Target, the phage gp6-like head-tail connector protein from Eubacteriales: MRTIKELEDLLDWTNNEEYQDLMRRKRIYLSAPDIDTYTELQALALAIYSDAKFAFSCNDITLEELHSVQEHILSGLWRYHE

Starting antibody Fv: VH: QVQLQQSGAELVRPGTSVKVSCKASGYTSTSLRAEWIKQRPGQGLEWIGVINPSNDNINYNEKFRVKATLTADKSSSTAYMQLSSLTSDDSAVYFCARKKMIYWGQGTLVTVSA VL: DIVMTQAAPSVPVTPGESVSISCRSSKSVLFDINLNRLFWFLQRPGQSPQVLIYRASRRASGVPDRFSGSGSGTAFTLRISRVEAEDVGVYYCMQMLQKPFTFGSGTRLEIK

The two are predicted to dock like this:
């Protein structure tokens, strides 16, 4: 199973501005949550995660790798935390 | 900086084969996924297929299934496309592209002439 | 196969004006909720194609904001505001939802 760093590169996320913005802003949000930021970040995370779902449908990544990426992207964003 | 360098122009006879190469440099990823595209002179673009050596996945446009054979060499970061049984319809510029069409090679002109 | 149709083979434009280029697909290219697998490329004379727009509406890095994409599903538009001489070339739409990936026939932008 490839690492998250290898999967980021395979999915072309290493230089993707939206992905890098998500991951930076998510770290800040988790330290000081608010509902407007949560809503924006969850929508962005789901849009970026759709690339991984597409790669899985094309057999470019495995189910285990899809699950690993899902946790990486969506942990802390499944529901709002106060 | 990522750069895709393709092999040089080919002038070949009908019925022969040609092998076009595409070497990546400045590439920090282990991914060798490469797409191939055909463009006849003054014409549009046709997707030939894709090779992903990391999972041995190769997909061809059925139009090119018999014509093209995609291979890759992981150690040299080089993708190859072999075109067989060449005819005048195969005269075109052939591009390689990587990272889902973000990076393109300069193109390789193949001219099939009797 | 998904057929990509660009009805206009060429579009004449006066520099400084805006222009729109249309693309239609024979099937929806929307994946999941909002991921349109639709790309726009520019091929300048003698050059390789260059990506302008991905996901139907997202500009690639380094692409000026006078280029914008819109549409979803089966109908898409590339808009170029304040056209400049460097914008001359052939514009292709391409779907990357379903293999074989397919391009539109191209629309040539010409200065009148």
């Amino acid at each position: 199973m490839r690492t998250i760093k290898e999967l980021e590169d395979l999915l072309d996320w290493t230089n993707n501005e939206e992905y890098q913005d998500l991951m930076r802003r998510k770290r800040i949000y988790l330290s000081a949550p608010d509902i407007d930021t949560y809503t924006e970040l969850q929508a962005l995370a789901l849009a970026i995660y759709s690339d991984a779902k597409f790669a899985f449908s094309c057999n470019d990544i495995t189910l285990e790798e899809l699950h690993s990426v899902q946790e990486h992207i969506l942990s802390g964003l499944w529901r709002y935390h106060e | 900086q990522v750069q895709l360098q393709q092999s040089g122009a080919e002038l070949v006879r009908p019925g022969t084969s040609v092998k076009v190469s595409c070497k990546a440099s400045g590439y920090t990823s282990t991914s060798l996924r490469a797409e191939w595209i055909k463009q006849r002179p003054g014409q549009g673009l046709e997707w030939i297929g894709v090779i992903n050596p990391s999972n041995d996945n190769i997909n061809y446009n059925e139009k090119f299934r018999v014509k093209a054979t995609l291979t890759a060499d992981k150690s040299s970061s080089t993708a190859y496309m072999q075109l067989s049984s060449l005819t005048s319809d195969d005269s075109a510029v052939y591009f390689c592209a990587r990272k889902k069409m973000i990076y393109w090679g300069q193109g390789t002109l193949v001219t099939v002439s009797a | 196969d998904i057929v990509m149709t660009q009805a206009a083979p060429s579009v004449p434009v006066t520099p400084g004006e805006s222009v729109s280029i249309s693309c239609r697909s024979s099937k929806s290219v929307l994946f999941d909720i909002n991921l349109n697998r639709l790309f726009w490329f520019l091929q300048r004379p003698g050059q390789s194609p260059q990506v302008l727009i991905y996901r139907a509406s997202r500009r690639a890095s380094g692409v000026p904001d006078r280029f914008s994409g819109s549409g979803s599903g089966t109908a898409f538009t590339l808009r170029i505001s304040r056209v400049e001489a460097e914008d001359v070339g052939v514009y292709y739409c391409m779907q990357m939802l379903q293999k074989p990936f397919t391009f539109g026939s191209g629309t040539r932008l010409e200065i009148k």

The site was a largely helical, acidic surface of the target. The heavy chain met Asp9 and Asp12 on one side and Cys58, Asn59 and Asp60 on the other, while the light chain covered Glu18 and the helix bearing Ser50, Asp51, Lys53 and Phe54. Antibody residues carry the prefix H: or L: and are numbered sequentially along each chain; target residues have no prefix. All structures and all shifts in binding were predictions, and none was measured. Each mutant was compared with its parent, the best design up to that point.

The first mutant, L:Phe31Leu/L:Tyr54Leu, was computed to be unfavorable. In the parent, L:Phe31 of CDR-L1 lay against Lys53 and Phe54, and the framework residue L:Tyr54 grazed Glu18. The mutant could not be placed reliably on the target. Losing aromatic surface may have mattered, but the cost could not be assigned to either change.

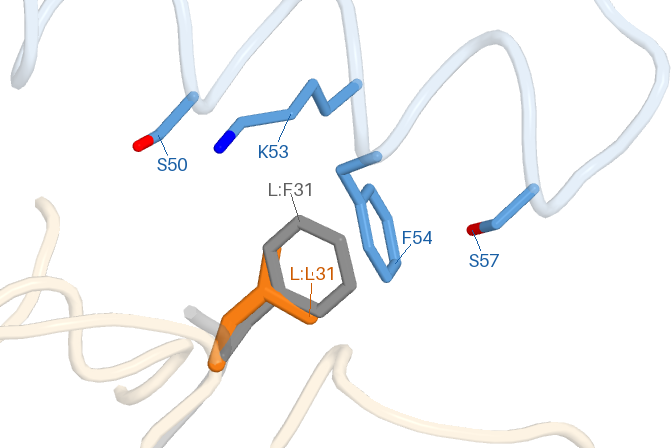
L:Phe31Leu laid onto the parent's pose near Ser50, Lys53, Phe54 and Ser57, with the old side chain gray, the new one orange and target residues blue. These views use one predicted model apiece and draw its polar contacts as dashes; only those that persist from model to model count as bonds in the text.

With H:Lys99Gly in CDR-H3, predicted affinity rose sharply. The lysine had formed salt bridges with Asp9 and Asp12, whereas glycine only brushed Asp12. H:Tyr27 and H:Thr28 gained contacts with Asn15, while H:Asn55 and H:Asn57 lost their hydrogen bonds to the target backbone. These exchanges did not readily explain so large a gain. The mutant became the parent.

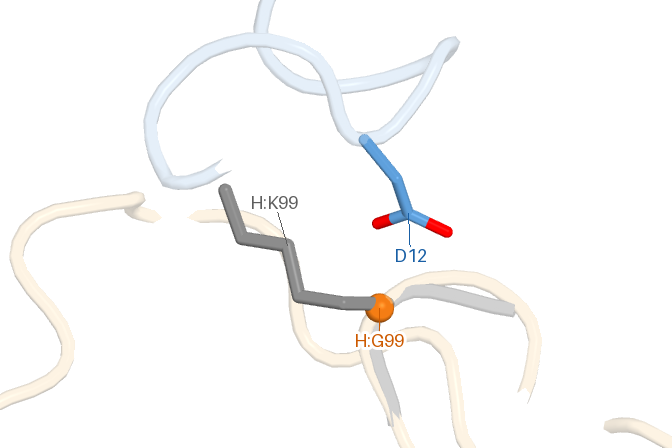
H:Lys99Gly beside Asp12, with the old binder laid onto the new pose.

H:Lys100Tyr/L:Leu35Thr was computed to be strongly favorable. H:Lys100 had bonded to the Leu11 backbone, rested on Asp12 and paired with Asp51; the tyrosine instead packed against Phe54 and hydrogen-bonded to Asp60. In CDR-L1, threonine kept the leucine's contact with Ala47 and added packing and a hydrogen bond at Ser50. H:Arg33 also switched from Asp12 to Asp60. Both new side chains combine a nonpolar surface with a hydroxyl, which plausibly suited these mixed surroundings, although their contributions were not separated. Both were carried forward.

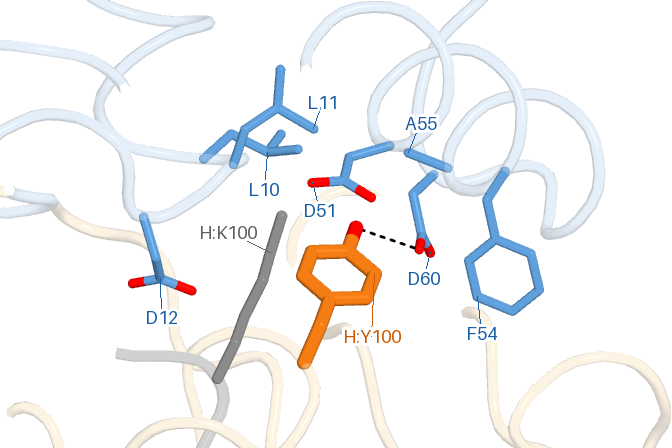
H:Lys100Tyr among Leu11, Asp12, Asp51, Phe54 and Asp60.

H:Ser54Asp left predicted affinity essentially unchanged. Serine and aspartate alike made only glancing contact with Arg2 and Leu10 from CDR-H2, and the new carboxylate formed no salt bridge with the arginine. The position appeared too peripheral to matter, and the parent was retained.

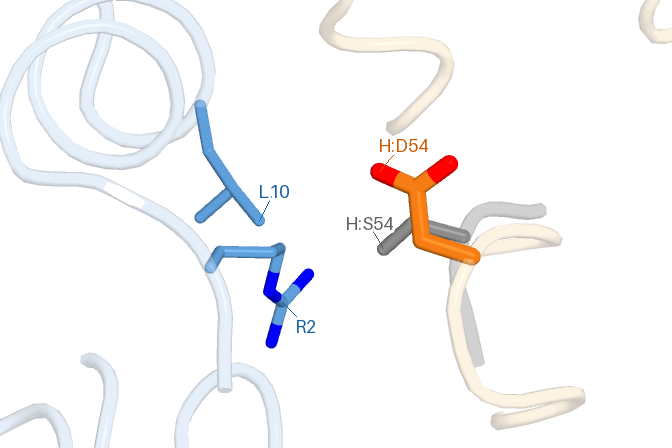
H:Ser54Asp near Arg2 and Leu10.

Predicted affinity fell steeply with L:Arg37Gln. This CDR-L1 arginine had paired with Asp51 while lying against Phe54. Glutamine preserved the packing but not the salt bridge, and nearby L:Asp32 and L:Thr35 lost packing contacts of their own. The positive charge therefore seemed to be the important feature.

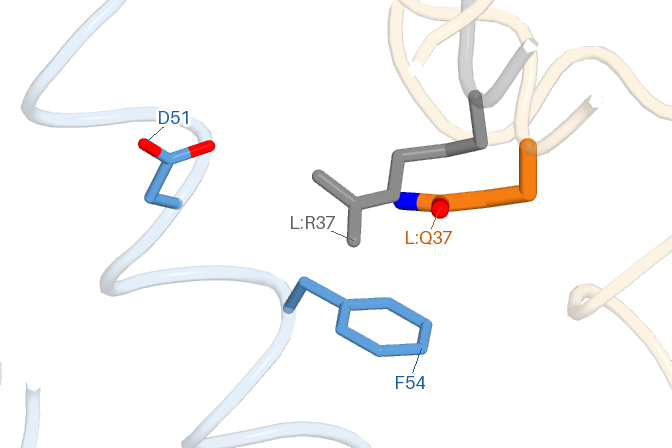
L:Arg37Gln beside Asp51 and Phe54.

H:Arg33Glu, in CDR-H1, was computed to be highly unfavorable. The arginine had formed a salt bridge with Asp60, and no dependable pose emerged once its charge was reversed. Repulsion between the two carboxylates was a likely cause.

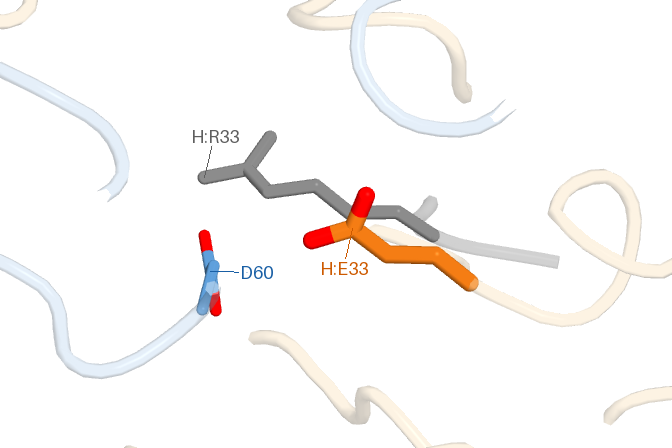
H:Arg33Glu and the target's Asp60.

For L:Arg55Ala, predicted affinity dropped markedly. From CDR-L2, the arginine had bridged Glu18 and Asp51 and packed on Ala47, tying together separate helical segments of the target. Alanine made no lasting contact, and L:Tyr54 and L:Arg58 no longer packed on Glu18. A methyl group apparently offered neither the reach nor the charge needed here.

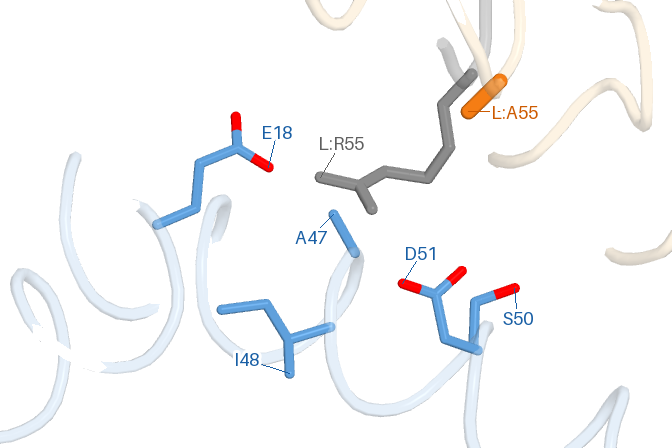
L:Arg55Ala among Glu18, Ala47, Ile48, Ser50 and Asp51.

H:Tyr27Leu/L:Arg55Ala likewise carried a large computed penalty. H:Tyr27 had only skimmed Asp12, and neither new residue held a stable contact. L:Arg58 took up a salt bridge with Asp51, but this did not rescue the mutant. Since L:Arg55Ala alone had been so costly, it was probably sufficient to explain the result.

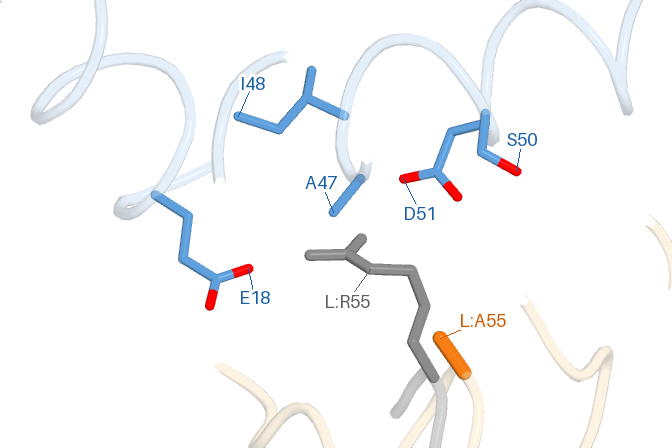
The L:Arg55Ala change of the double mutant, with Glu18, Ala47 and Asp51.

H:Tyr27His was computed to be roughly neutral. The tyrosine's faint contact with Asp12 disappeared and histidine made no persistent replacement, suggesting that this CDR-H1 side chain contributed little. The change was not kept.

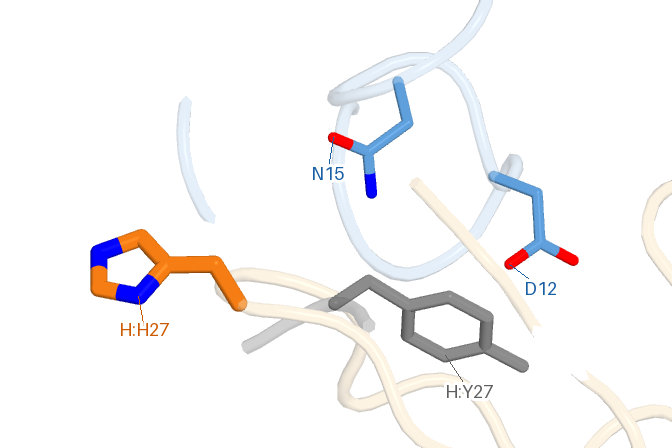
H:Tyr27His near Asp12 and Asn15.

L:Arg55Gln lowered predicted affinity, though less than alanine had. Glutamine still packed on Ala47 and hydrogen-bonded to its backbone and to Asp51, but the salt bridges with Glu18 and Asp51 were gone. A long, neutral, polar side chain thus seemed to supply only part of what arginine provided.

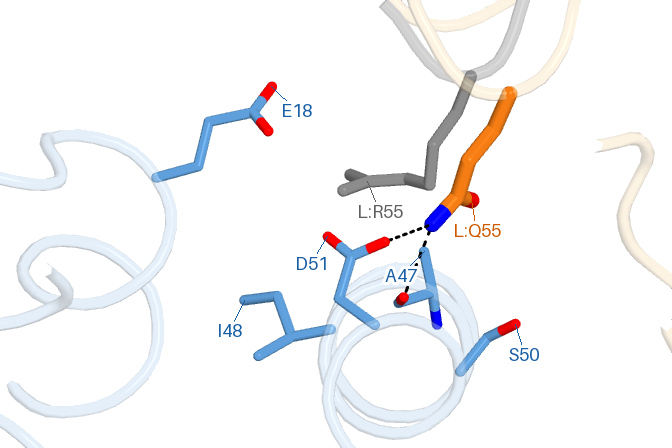
L:Arg55Gln among Glu18, Ala47, Ile48, Ser50 and Asp51.

No appreciable shift in predicted affinity followed H:Ser31Val. The serine had packed on Leu10, yet the more hydrophobic valine found no steady partner. Elsewhere in CDR-H1, H:Ser29 released Asp9 as H:Thr28 gained a hydrogen bond to it, so the loop may simply have traded comparable contacts. The parent stood.

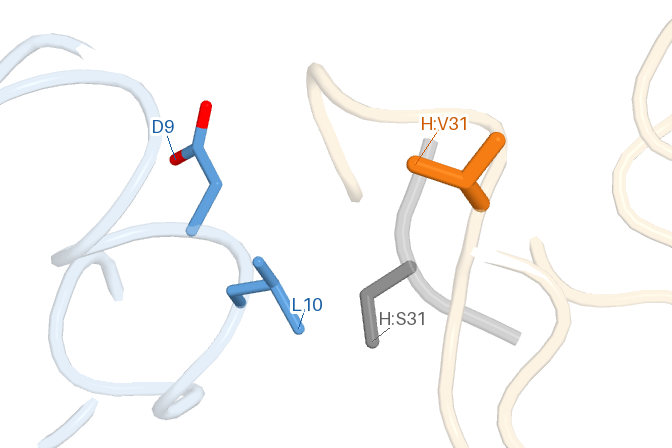
H:Ser31Val near Asp9 and Leu10.

H:Asn55Asp/L:Tyr54Asp was computed to be very unfavorable. In CDR-H2, the aspartate exchanged a hydrogen bond to the Asn59 backbone for a salt bridge with Arg2. L:Tyr54 had packed on and hydrogen-bonded to Glu18 in this parent, and its replacement lost both interactions. Added negative charge near an acidic surface may have outweighed the new ion pair, but neither change was tested alone.

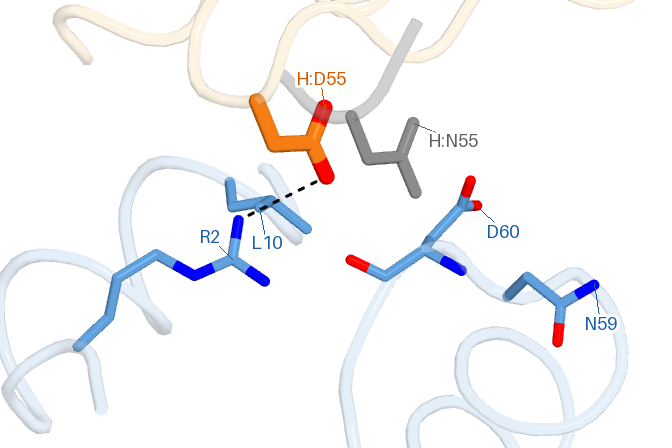
H:Asn55Asp with Arg2, Leu10, Asn59 and Asp60.

Predicted affinity fell heavily with L:Arg55Ile/L:Met96Arg. The mutant gave up the arginine that bridged Glu18 and Asp51, together with the CDR-L3 methionine that lay against Phe54, and its pose could not be established with confidence. The result agreed with the other substitutions of L:Arg55, leaving the effect of L:Met96Arg itself unknown.

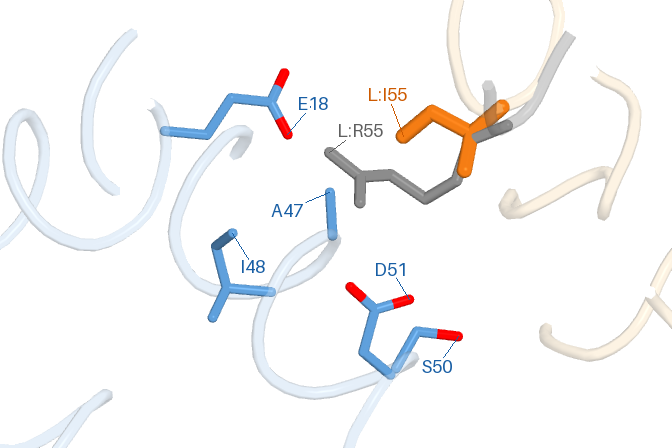
L:Arg55Ile and the target residues Glu18, Ala47, Ser50 and Asp51.

H:Gly99Lys, which restored the starting residue, was computed to be favorable. Where glycine had scarcely reached Asp12, lysine packed on it, formed salt bridges with Asp9 and Asp12, and hydrogen-bonded to the Asp9 backbone. H:Tyr103 and L:Tyr54 gained hydrogen bonds to Asn15 and Asn16, respectively. Removing this same lysine had earlier been predicted to help, so its value evidently depended on context. One possibility was that it fitted better once the adjacent lysine had become H:Tyr100, although L:Thr35 was also new. This mutant became the parent.

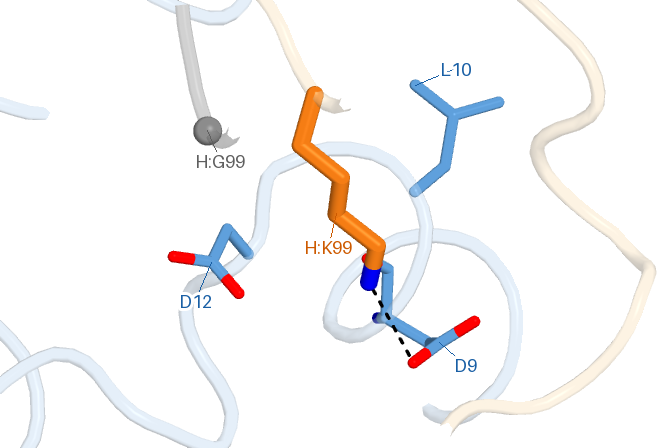
H:Gly99Lys beside Asp9, Leu10 and Asp12.

H:Arg33Lys made little difference to predicted affinity and was not adopted. Lysine maintained the salt bridge with Asp60 and also packed against it, while H:Asn57 and H:Tyr103 lost hydrogen bonds to Cys58 and Asn15. Set beside the glutamate mutant, this suggested that the position needed a positive charge more than arginine in particular.

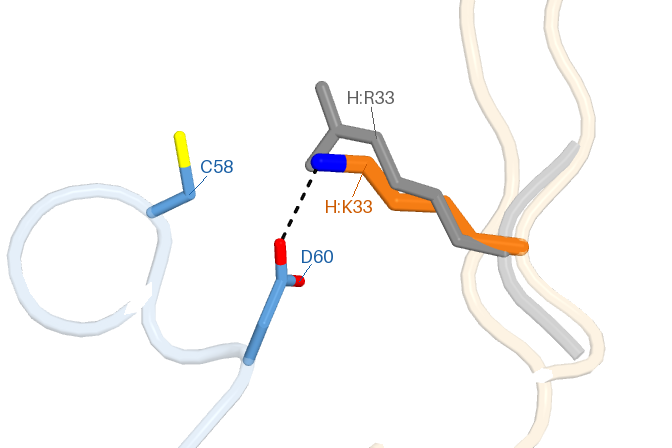
H:Arg33Lys near Cys58 and Asp60.

With H:Lys99Arg, predicted affinity fell. Arginine retained the packing and salt bridge at Asp12 but lost the lysine's interactions with Asp9, and the hydrogen bonds to Asn15 and Asn16 also disappeared. In this background, the compact ammonium group seemed to fit between the aspartates better than the broad guanidinium.

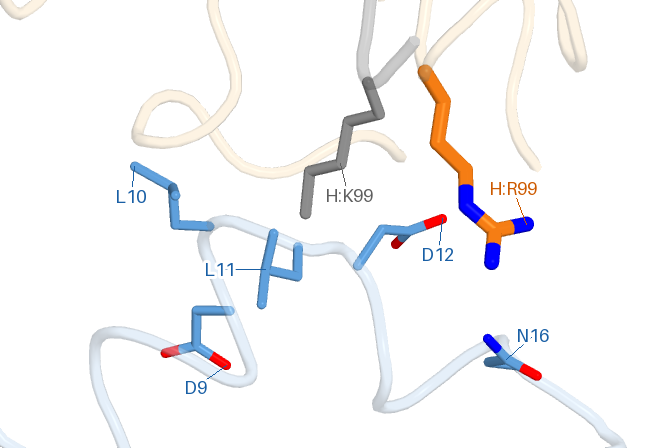
H:Lys99Arg among Asp9, Leu10, Leu11, Asp12 and Asn16.

L:Arg37Tyr was computed to be strongly unfavorable. Like glutamine, tyrosine stayed against Phe54 but could not form the salt bridge with Asp51. The pose shifted, bringing H:Arg33 and H:Tyr100 onto Cys58 while H:Lys99 lost its pairing with Asp9 and H:Tyr103 left Asp12. The arginine's charge may therefore have helped to position the whole Fv.

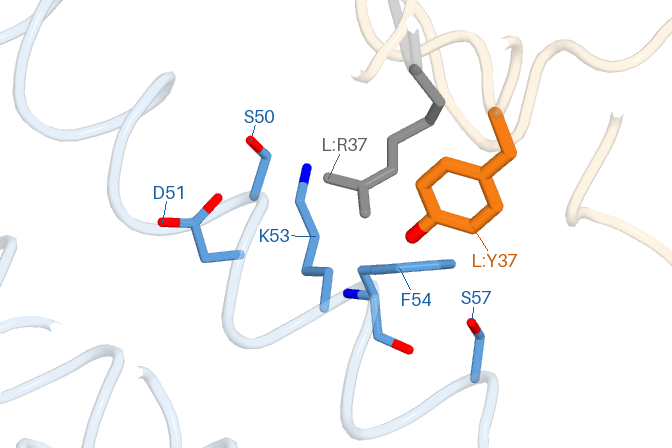
L:Arg37Tyr with Ser50, Asp51, Lys53, Phe54 and Ser57.

Tested on the current parent, H:Tyr27His again left predicted affinity about level. Both rings lay at the fringe of the interface, in slight contact with Asp9. Hydrogen bonds from H:Tyr103 to Asn15 and from L:Ser61 to Glu17 were lost without evident cost, and the change was set aside.

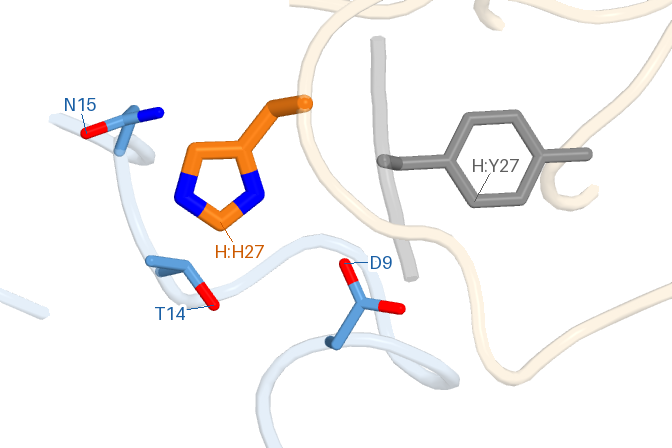
H:Tyr27His near Asp9, Thr14 and Asn15.

The best design overall was the one obtained with H:Gly99Lys. Because position H:99 had returned to lysine, it differed from the start only by H:Lys100Tyr/L:Leu35Thr. Its predicted affinity was far higher than that of the starting Fv, and its interface was modelled with confidence.

Final sequence: VH: QVQLQQSGAELVRPGTSVKVSCKASGYTSTSLRAEWIKQRPGQGLEWIGVINPSNDNINYNEKFRVKATLTADKSSSTAYMQLSSLTSDDSAVYFCARKYMIYWGQGTLVTVSA VL: DIVMTQAAPSVPVTPGESVSISCRSSKSVLFDINTNRLFWFLQRPGQSPQVLIYRASRRASGVPDRFSGSGSGTAFTLRISRVEAEDVGVYYCMQMLQKPFTFGSGTRLEIK

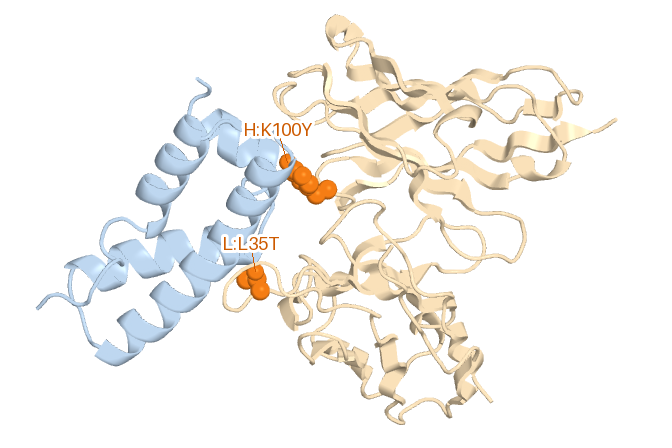
The final complex, with the target pale blue, the binder pale orange and the side chains that differ from the start as orange spheres.

Taken together, the predictions favored a binder that met the target's carboxylates with well-placed positive charges. They called for arginine at L:37 against Asp51, arginine at L:55 between Glu18 and Asp51, and either arginine or lysine at H:33 against Asp60. At H:99, facing Asp9 and Asp12, lysine was preferred to glycine and arginine, but its advantage over glycine appeared only with H:Tyr100 and L:Thr35 in place. That pair, favored jointly, supplied packing and hydroxyl hydrogen bonds at Phe54 and Asp60 and at Ala47 and Ser50. L:Phe31, L:Met96 and L:Phe101 completed the nonpolar cover of Phe54, and L:Tyr54 lay on Glu18, though none was tested singly. H:27, H:31 and H:54 tolerated the single changes tried without predicted gain. The models argued against neutralizing the light-chain arginines at 37 and 55, placing an acid opposite Asp60 and, less certainly, replacing the aromatic residues at L:31 and L:54.